Scientist: What is the target, and where does the binder sit?

Colleague: It is a RelE/ParE family toxin from a type II toxin-antitoxin system of Verrucomicrobiaceae. A 65-residue minibinder lays its third and fourth helices against a mostly helical site of mixed hydrophobic and charged residues. Every structure and binding effect here is inferred by computation rather than measured.

Scientist: The target sequence is: MKVYFTDAARFESMEAHRWYLERSEKAAEGFLTCLEQATEWIAKHPATGRPLSERTRRHLMKVFPYLVIYRILQDAIWIIGVVHEKRDPHHWRHLL

The starting binder, our first working design, is: SRARERLEGLGPTRLGRRPEYRKYLVELYREARREGDEELADRVARIFDEVVAEVAREARRRASR

A model of the two together, with the target as the first chain:
């Protein structure tokens, strides 16, 4: 399936990447690798994420404590959030 | 726009290849969106996508050695 990022999810991915860059270049590269692996996994296995609503799911990234929040629309995957797992859900529940 | 000038001054290729410049991608994106410069915001987003893809490819190459 084709994978798209909303503007919000793209921004969140850039912010997370920047956060790791300020601390460790190796961790920052690891985050991007794991983000790509998560998108590939979701594209191949879209039903494995934990349901948040009828068509919205969450996938926990490996190694990094980030949730990939996504929706399946018109035979495509839309990644609508990339959020730290400890972040208060009220900041992204409006996406559901 | 100030964001457009920074992008052109840094160079899109250099911006994506050097980790110390990659941290400015989110700032350029935020500023382009604030200015309503959607074309610039899309350019920055594509640079980020290319960085993600390149890092993933490099990780795969290392794993196959």
């Amino acid at each position: 399936m084709k994978v798209y990022f909303t503007d919000a999810a793209r921004f969140e991915s850039m912010e997370a990447h920047r956060w790791y860059l300020e601390r460790s270049e190796k961790a920052a590269e690891g985050f991007l690798t794991c983000l790509e692996q998560a998108t590939e996994w979701i594209a191949k296995h879209p039903a494995t994420g934990r349901p948040l609503s009828e068509r919205t799911r969450r996938h926990l990234m490996k190694v990094f404590p980030y949730l990939v929040i996504y929706r399946i629309l018109q035979d495509a995957i839309w990644i609508i959030g990339v959020v730290h797992e400890k972040r208060d859900p009220h900041h992204w529940r409006h996406l559901l | 726009s100030r964001a457009r000038e920074r992008l052109e001054g840094l160079g899109p290729t250099r911006l994506g290849r050097r980790p110390e410049y990659r941290k400015y991608l989110v700032e350029l994106y935020r500023e382009a969106r604030r200015e309503g410069d959607e074309e610039l915001a899309d350019r920055v987003a594509r640079i980020f996508d290319e960085v993600v893809a390149e890092v993933a490819r490099e990780a795969r190459r290392r794993a196959s050695r």

We begin with L25N, in helix 3, where leucine only grazes target M14. If built, would this variant bind better than the working design?

Colleague: Probably not; it is predicted to fall short. No reliable pose emerges, but a polar amide may be a poor neighbour for methionine.

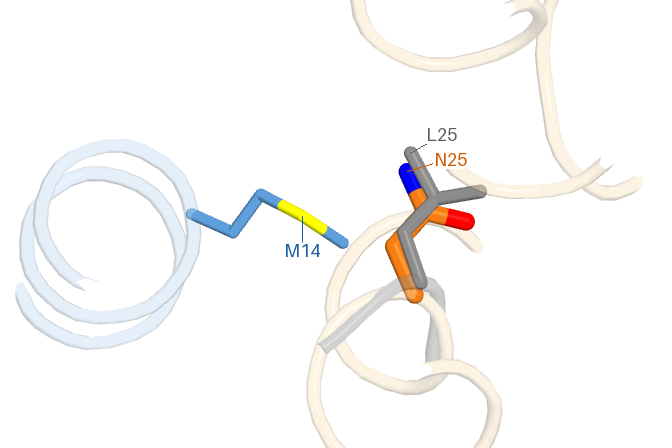
L25N beside target M14, with the old side chain gray, the new one orange and target residues blue. These views use one predicted model apiece and draw its polar contacts as dashes; the description keeps to bonds found in a majority of the models.

Scientist: Binder Y29 hydrogen-bonds to target D7 and rests on F11 and M14, while R60, in helix 4, forms a salt bridge with target E40. Tell me if Y29K+R60Y compromises binding.

Colleague: Yes, predicted binding is badly compromised, and the binder has no convincing placement. Losing the ring at 29 could explain it, but the mutations aren't separated.

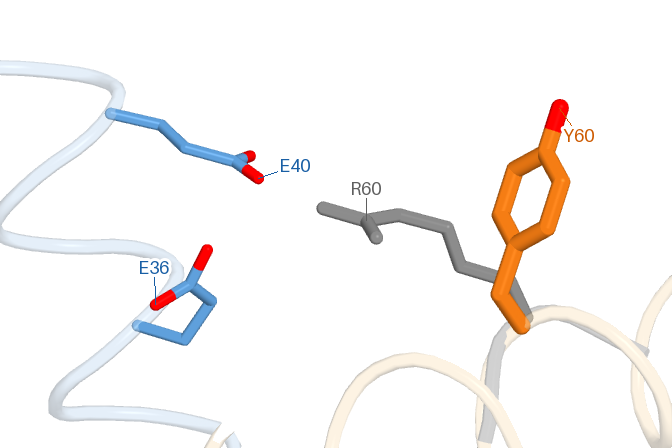
R60Y near target E36 and E40, with the variant overlaid on the earlier pose.

Scientist: In helix 3, P19 touches target E25, and R33 lies against target D7 in a salt bridge. After P19M+R33Y, does binding go down?

Colleague: Yes, it is predicted to go down. The pose is uncertain, so losing the charge pair or proline's rigidity is only a possible cause.

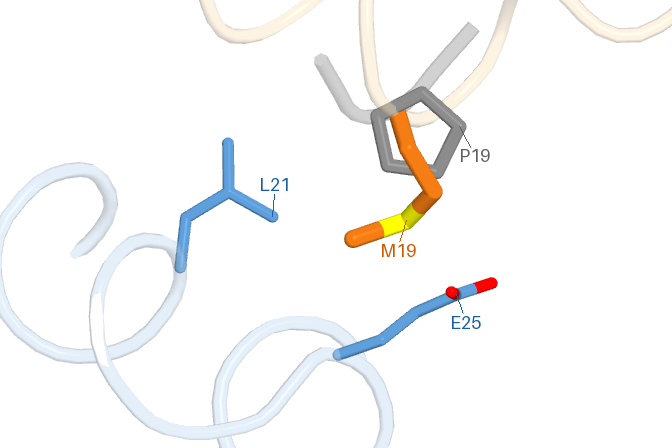
P19M near target L21 and E25.

Scientist: Back to binder L25 and its faint contact with target M14. Would L25F bind any differently from the working design?

Colleague: Yes, more strongly by prediction, so it is kept. F25 packs against that methionine, probably because the larger ring spans a gap. Binder R22 and Y29 gain contact with target H17 and R10 respectively, although R30 loses its salt bridge to target E15 and R33 its packing on target D7.

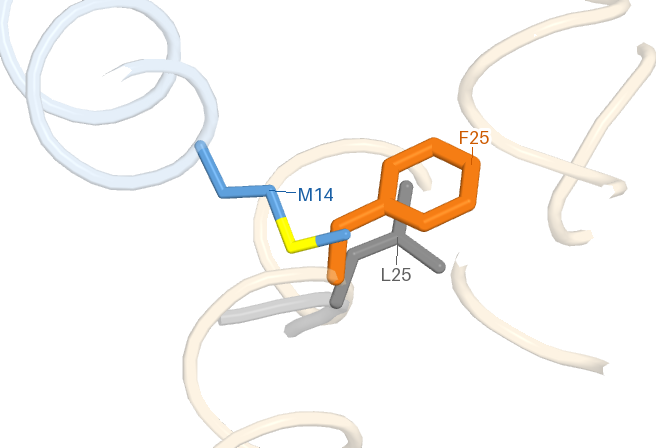
L25F beside target M14.

Scientist: Binder E27 pairs with target R18, and F48, in helix 4, sits against target S13, M14, H17 and L32. Does E27D+F48W weaken the interaction?

Colleague: No, the modelled interaction tightens, and both mutations carry forward. D27 keeps the salt bridge, while W48 retains the old contacts and reaches target R10. The broader ring plausibly helps, though this round doesn't isolate it.

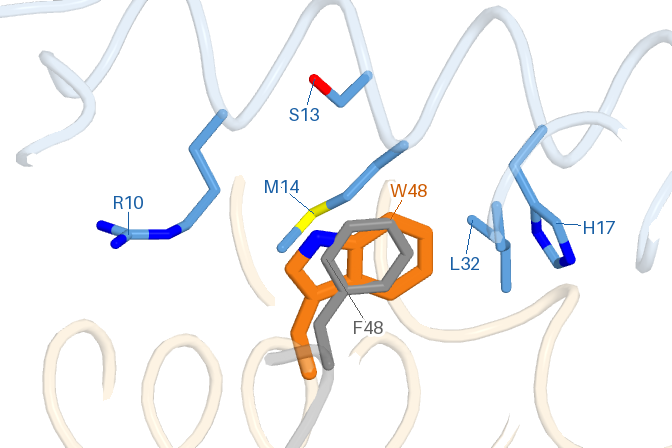
F48W among target R10, S13, M14, H17 and L32.

Scientist: Binder P19 now just brushes target L21, while V26, in helix 3, nestles among target F11, M14, E15 and R18. Which describes P19D+V26A, a stronger binder or a weaker one?

Colleague: A much weaker one, by prediction. A26 no longer reaches target F11 or R18, and D19 sits near the similarly negative target E25. Lost packing and repulsion may both contribute.

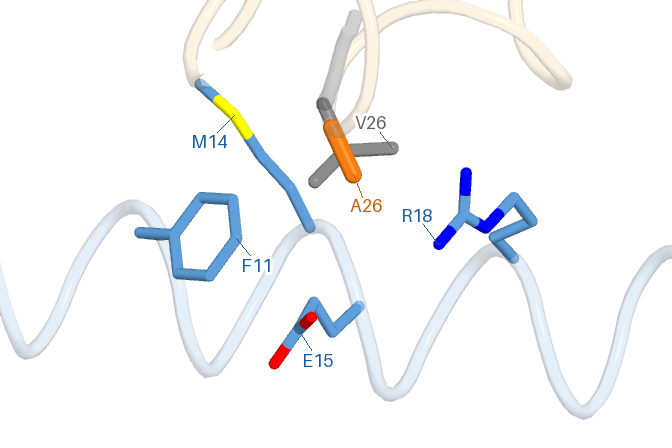
V26A among target F11, M14, E15 and R18.

Scientist: V26P+W48F replaces that same valine and the tryptophan spanning target R10, S13, M14, H17 and L32. Would it beat the working design?

Colleague: Probably not; it is expected to fall short. P26 keeps valine's contacts, but F48 misses target R10, and binder R22 leaves target H17. Proline may strain the helix, and the smaller ring may bury less surface.

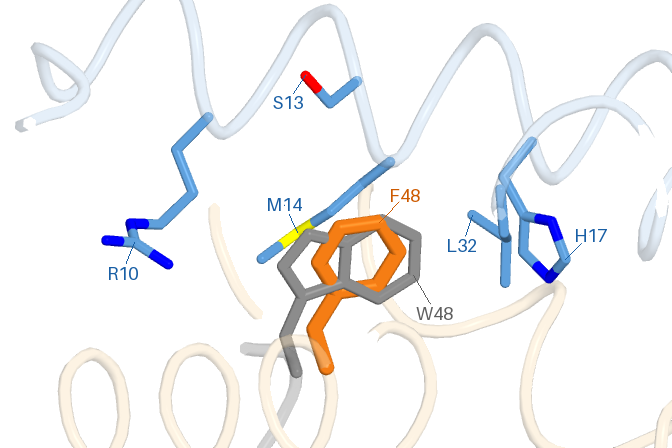
W48F among target R10, S13, M14, H17 and L32.

Scientist: V26I+L40A changes the valine again, along with a helix 4 leucine that has no steady target contact. Tell me if binding suffers.

Colleague: It doesn't; predicted binding strengthens, and both mutations stay. I26 touches target F11, M14 and R18, binder K23 gains a backbone hydrogen bond with target R18, and A40 remains out of contact. Isoleucine's extra carbon may improve the fit, though A40 could contribute indirectly.

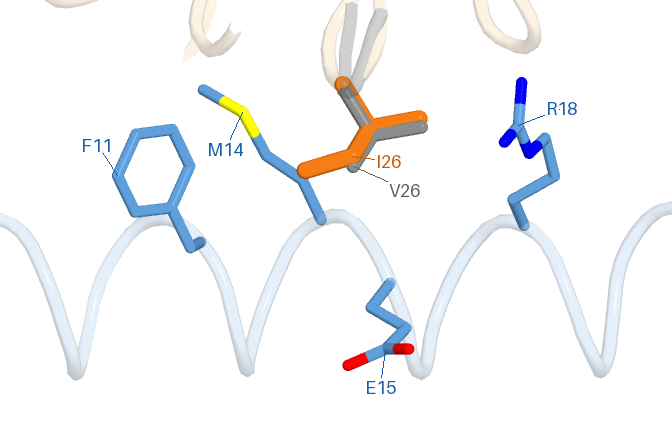
V26I among target F11, M14, E15 and R18.

Scientist: In helix 4, A45 rests against target R10. Does binding drop after A45Q?

Colleague: Yes, computed binding drops sharply. Q45 still touches that arginine, but binder Y29 loses its hold on target D7 and R10, and V52 comes off target L32. The longer side chain seems to crowd its surroundings.

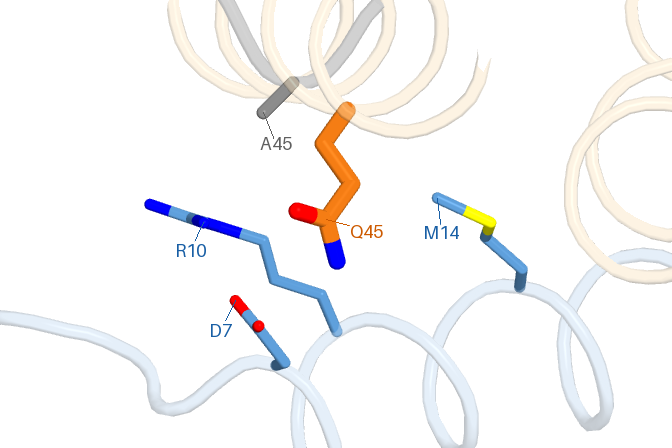
A45Q near target D7, R10 and M14.

Scientist: R22, in helix 3, leans on target H17, and V55, in helix 4, on target E29 and L32. Would R22N+V55I bind any differently?

Colleague: Yes, far more weakly in the prediction. N22 only skims target H17 and L21, while I55 trades target E29 for T33. Asparagine may be too short, but either mutation could be responsible.

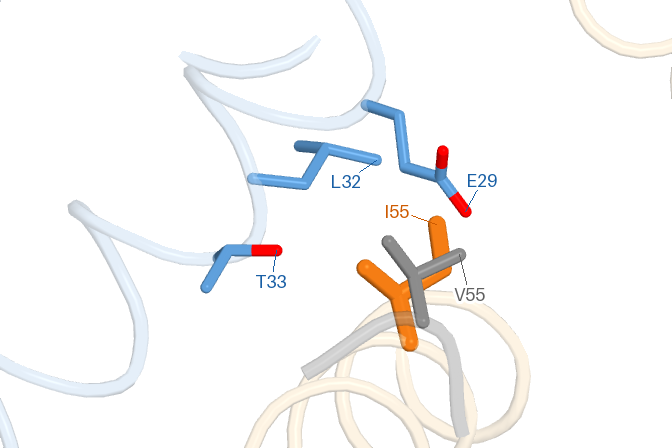
V55I near target E29, L32 and T33.

Scientist: Binder R60 has that salt bridge with target E40. Does R60A weaken the interaction?

Colleague: No, the predicted interaction is essentially unaffected, although alanine makes no lasting contact. Perhaps the bridge is exposed to water and worth little. The working design keeps R60.

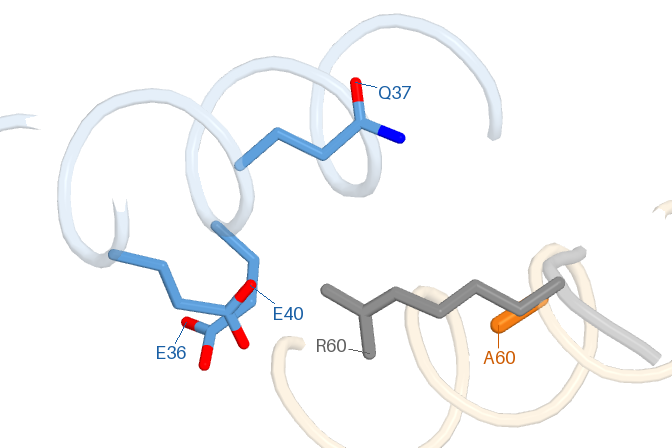
R60A near target E36, Q37 and E40.

Scientist: R30, in helix 3, lies on target F11 near the positive target R18, and binder A45 touches target R10. Is R30L+A45V a stronger binder or a weaker one?

Colleague: A far weaker one, as modelled. Both positions keep their packing partners, but binder K23 loses its hydrogen bond, and Y29 its contacts with target D7 and R10. Either mutation might shift how the helices sit.

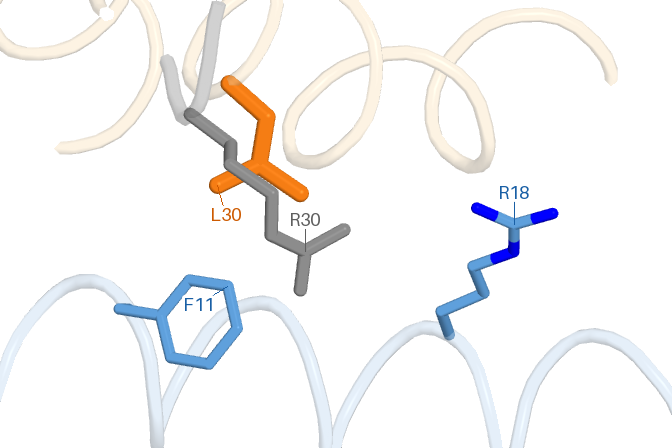
R30L near target F11 and R18.

Scientist: Binder F25 packs against target M14, and D49, in helix 4, forms a salt bridge with target R10. Would F25M+D49G outdo the working design?

Colleague: Probably not; it is predicted to fall far short, with no dependable pose. Methionine lacks the ring's flat face, and glycine removes the charge and may loosen the helix, but those are guesses.

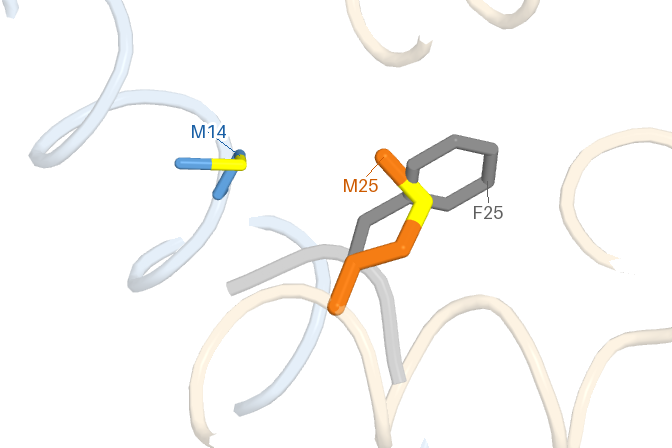
F25M beside target M14.

Scientist: Now R30L alone, replacing the arginine on target F11. Tell me if that compromises binding.

Colleague: Yes, severely, the prediction says. L30 still touches that ring, but the same contacts of binder K23 and Y29 vanish, so those losses don't require A45V. Despite the like charge nearby, arginine apparently helps seat helix 3.

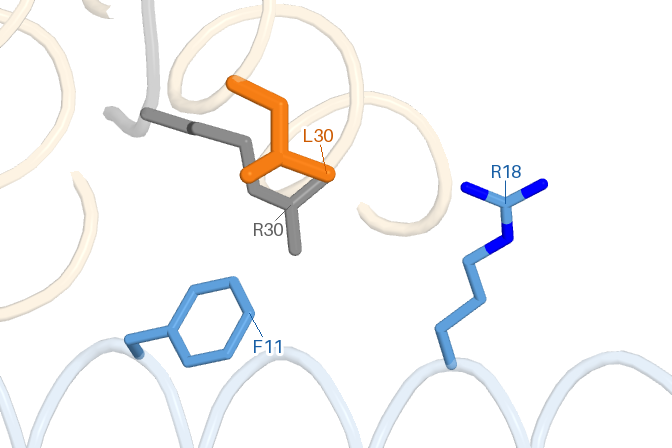
R30L on its own, near target F11 and R18.

Scientist: Binder K23 has its backbone hydrogen bond with target R18, while R33 pairs with target D7 and touches F11. After K23E+R33Y, does binding go down?

Colleague: Yes, predicted binding falls steeply. E23 merely grazes target R18 and L21. Y33 touches and hydrogen-bonds to target D7, which may be a poor substitute for a charge pair, though both mutations could matter.

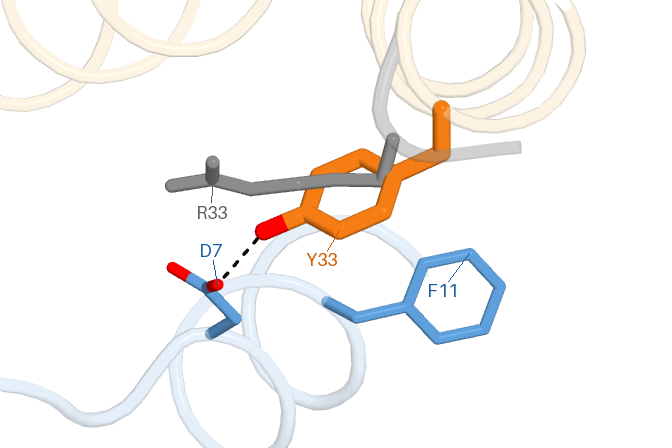
R33Y near target D7 and F11.

Scientist: In helix 4, D49 pairs with target R10, and A53 scarcely reaches target E36. Would D49W+A53R bind any differently?

Colleague: Yes, it is expected to bind more strongly, and both join the working design. W49 gives up the salt bridge and packs against target F5, L35 and T39. R53 still scarcely reaches target E36, which becomes binder R60's new partner. Covering that largely hydrophobic patch is the likelier explanation, though neither mutation is tested alone.

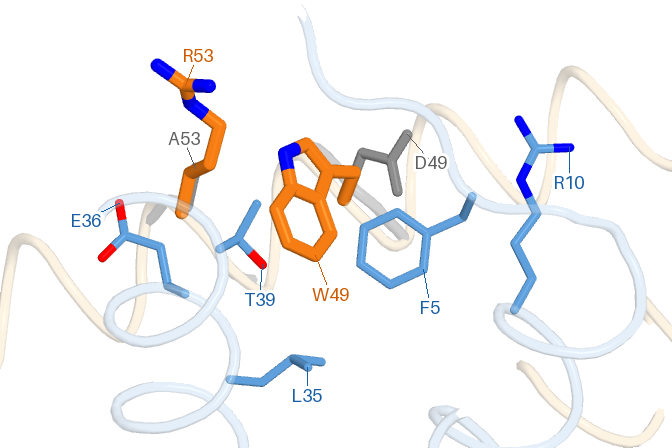
D49W+A53R near target F5, R10, L35, E36 and T39.

Scientist: Binder I26 contacts target F11, M14 and R18, and W48 now contacts target S13, M14, H17 and L32. Does I26V+W48R weaken the interaction?

Colleague: Yes, the computed interaction weakens greatly, and no trustworthy pose remains. Valine served at 26 earlier, so I mainly suspect the charge placed against methionine and leucine.

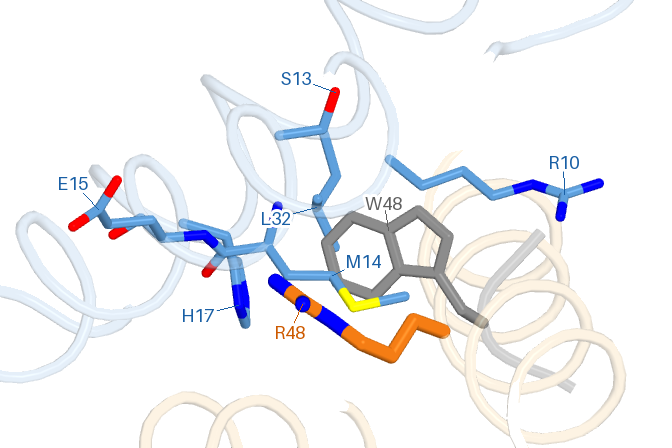
W48R among target R10, S13, M14, E15, H17 and L32, with the variant overlaid on the earlier pose.

Scientist: W48Q replaces only that tryptophan. Is the variant stronger or weaker than the working design?

Colleague: Much weaker, by prediction. Q48 retains only target M14, and binder R22, K23 and A56 lose contacts too. A smaller, polar side chain probably cannot fill the ring's space.

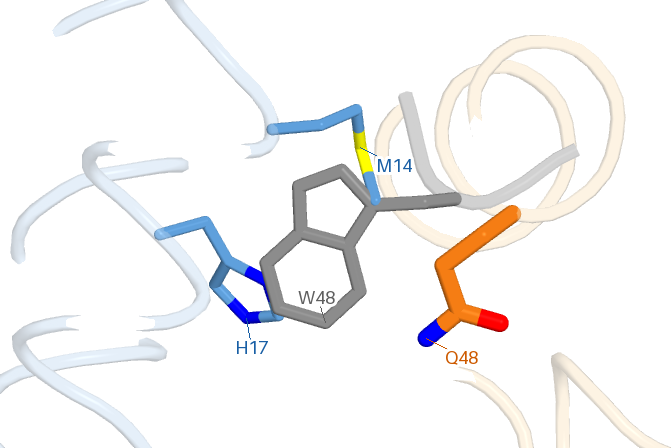
W48Q near target M14 and H17, with the old binder overlaid on the new pose.

Scientist: R4L+W48Y changes the same tryptophan and a helix 1 arginine with no stable target contact. If built, would it beat the working design?

Colleague: Probably not; it is predicted to fall far short, with no credible pose to explain why. Tyrosine's hydroxyl may suit the site poorly, or R4L may disturb the binder itself.

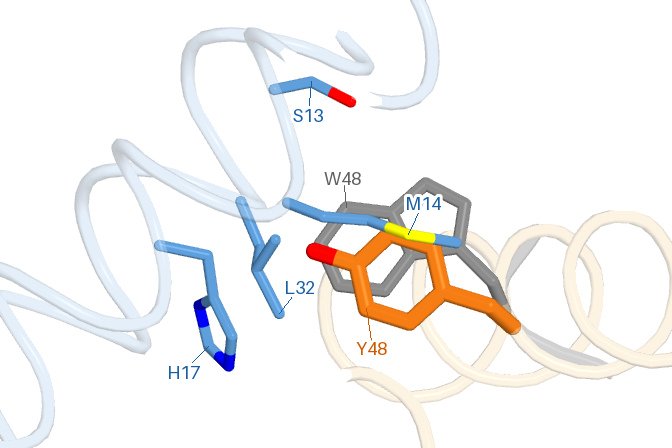
W48Y among target S13, M14, H17 and L32.

Scientist: Which design comes out best overall?

Colleague: The one carrying L25F+V26I+E27D+L40A+F48W+D49W+A53R. It is predicted to bind far better than the start, with a confidently modelled interface. Its sequence is: SRARERLEGLGPTRLGRRPEYRKYFIDLYREARREGDEEAADRVARIWWEVVREVAREARRRASR

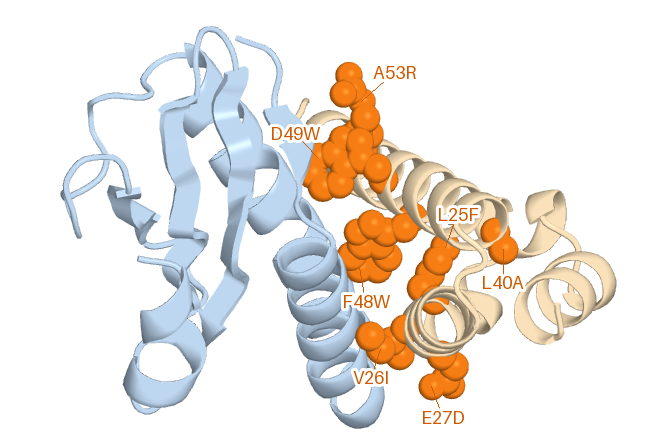
The final complex, with the target pale blue, the binder pale orange and side chains that differ from the start as orange spheres.

Scientist: So what does this target want from a binder?

Colleague: The predictions favor generous hydrophobic packing around target M14, from phenylalanine at binder position 25, isoleucine at 26 and especially tryptophan at 48. Another tryptophan at 49 extends the interface to target F5, L35 and T39. The gains at 26, 48 and 49 come with partner mutations, so their individual shares are uncertain.

Around that core, they favor keeping binder Y29 and R33 to engage target D7, R30 against target F11, R22 against target H17, an acid at 27 and the backbone bond at 23 for target R18, and a small alanine at 45 beside target R10. The salt bridge from binder R60 looks dispensable.

They argue against polar amides at binder positions 25, 45 and 48, and against leucine at 30, even though it removes an apparent repulsion. Less certainly, because these come in pairs, they disfavor alanine or proline at 26, a charge or a smaller ring at 48, and glycine at 49.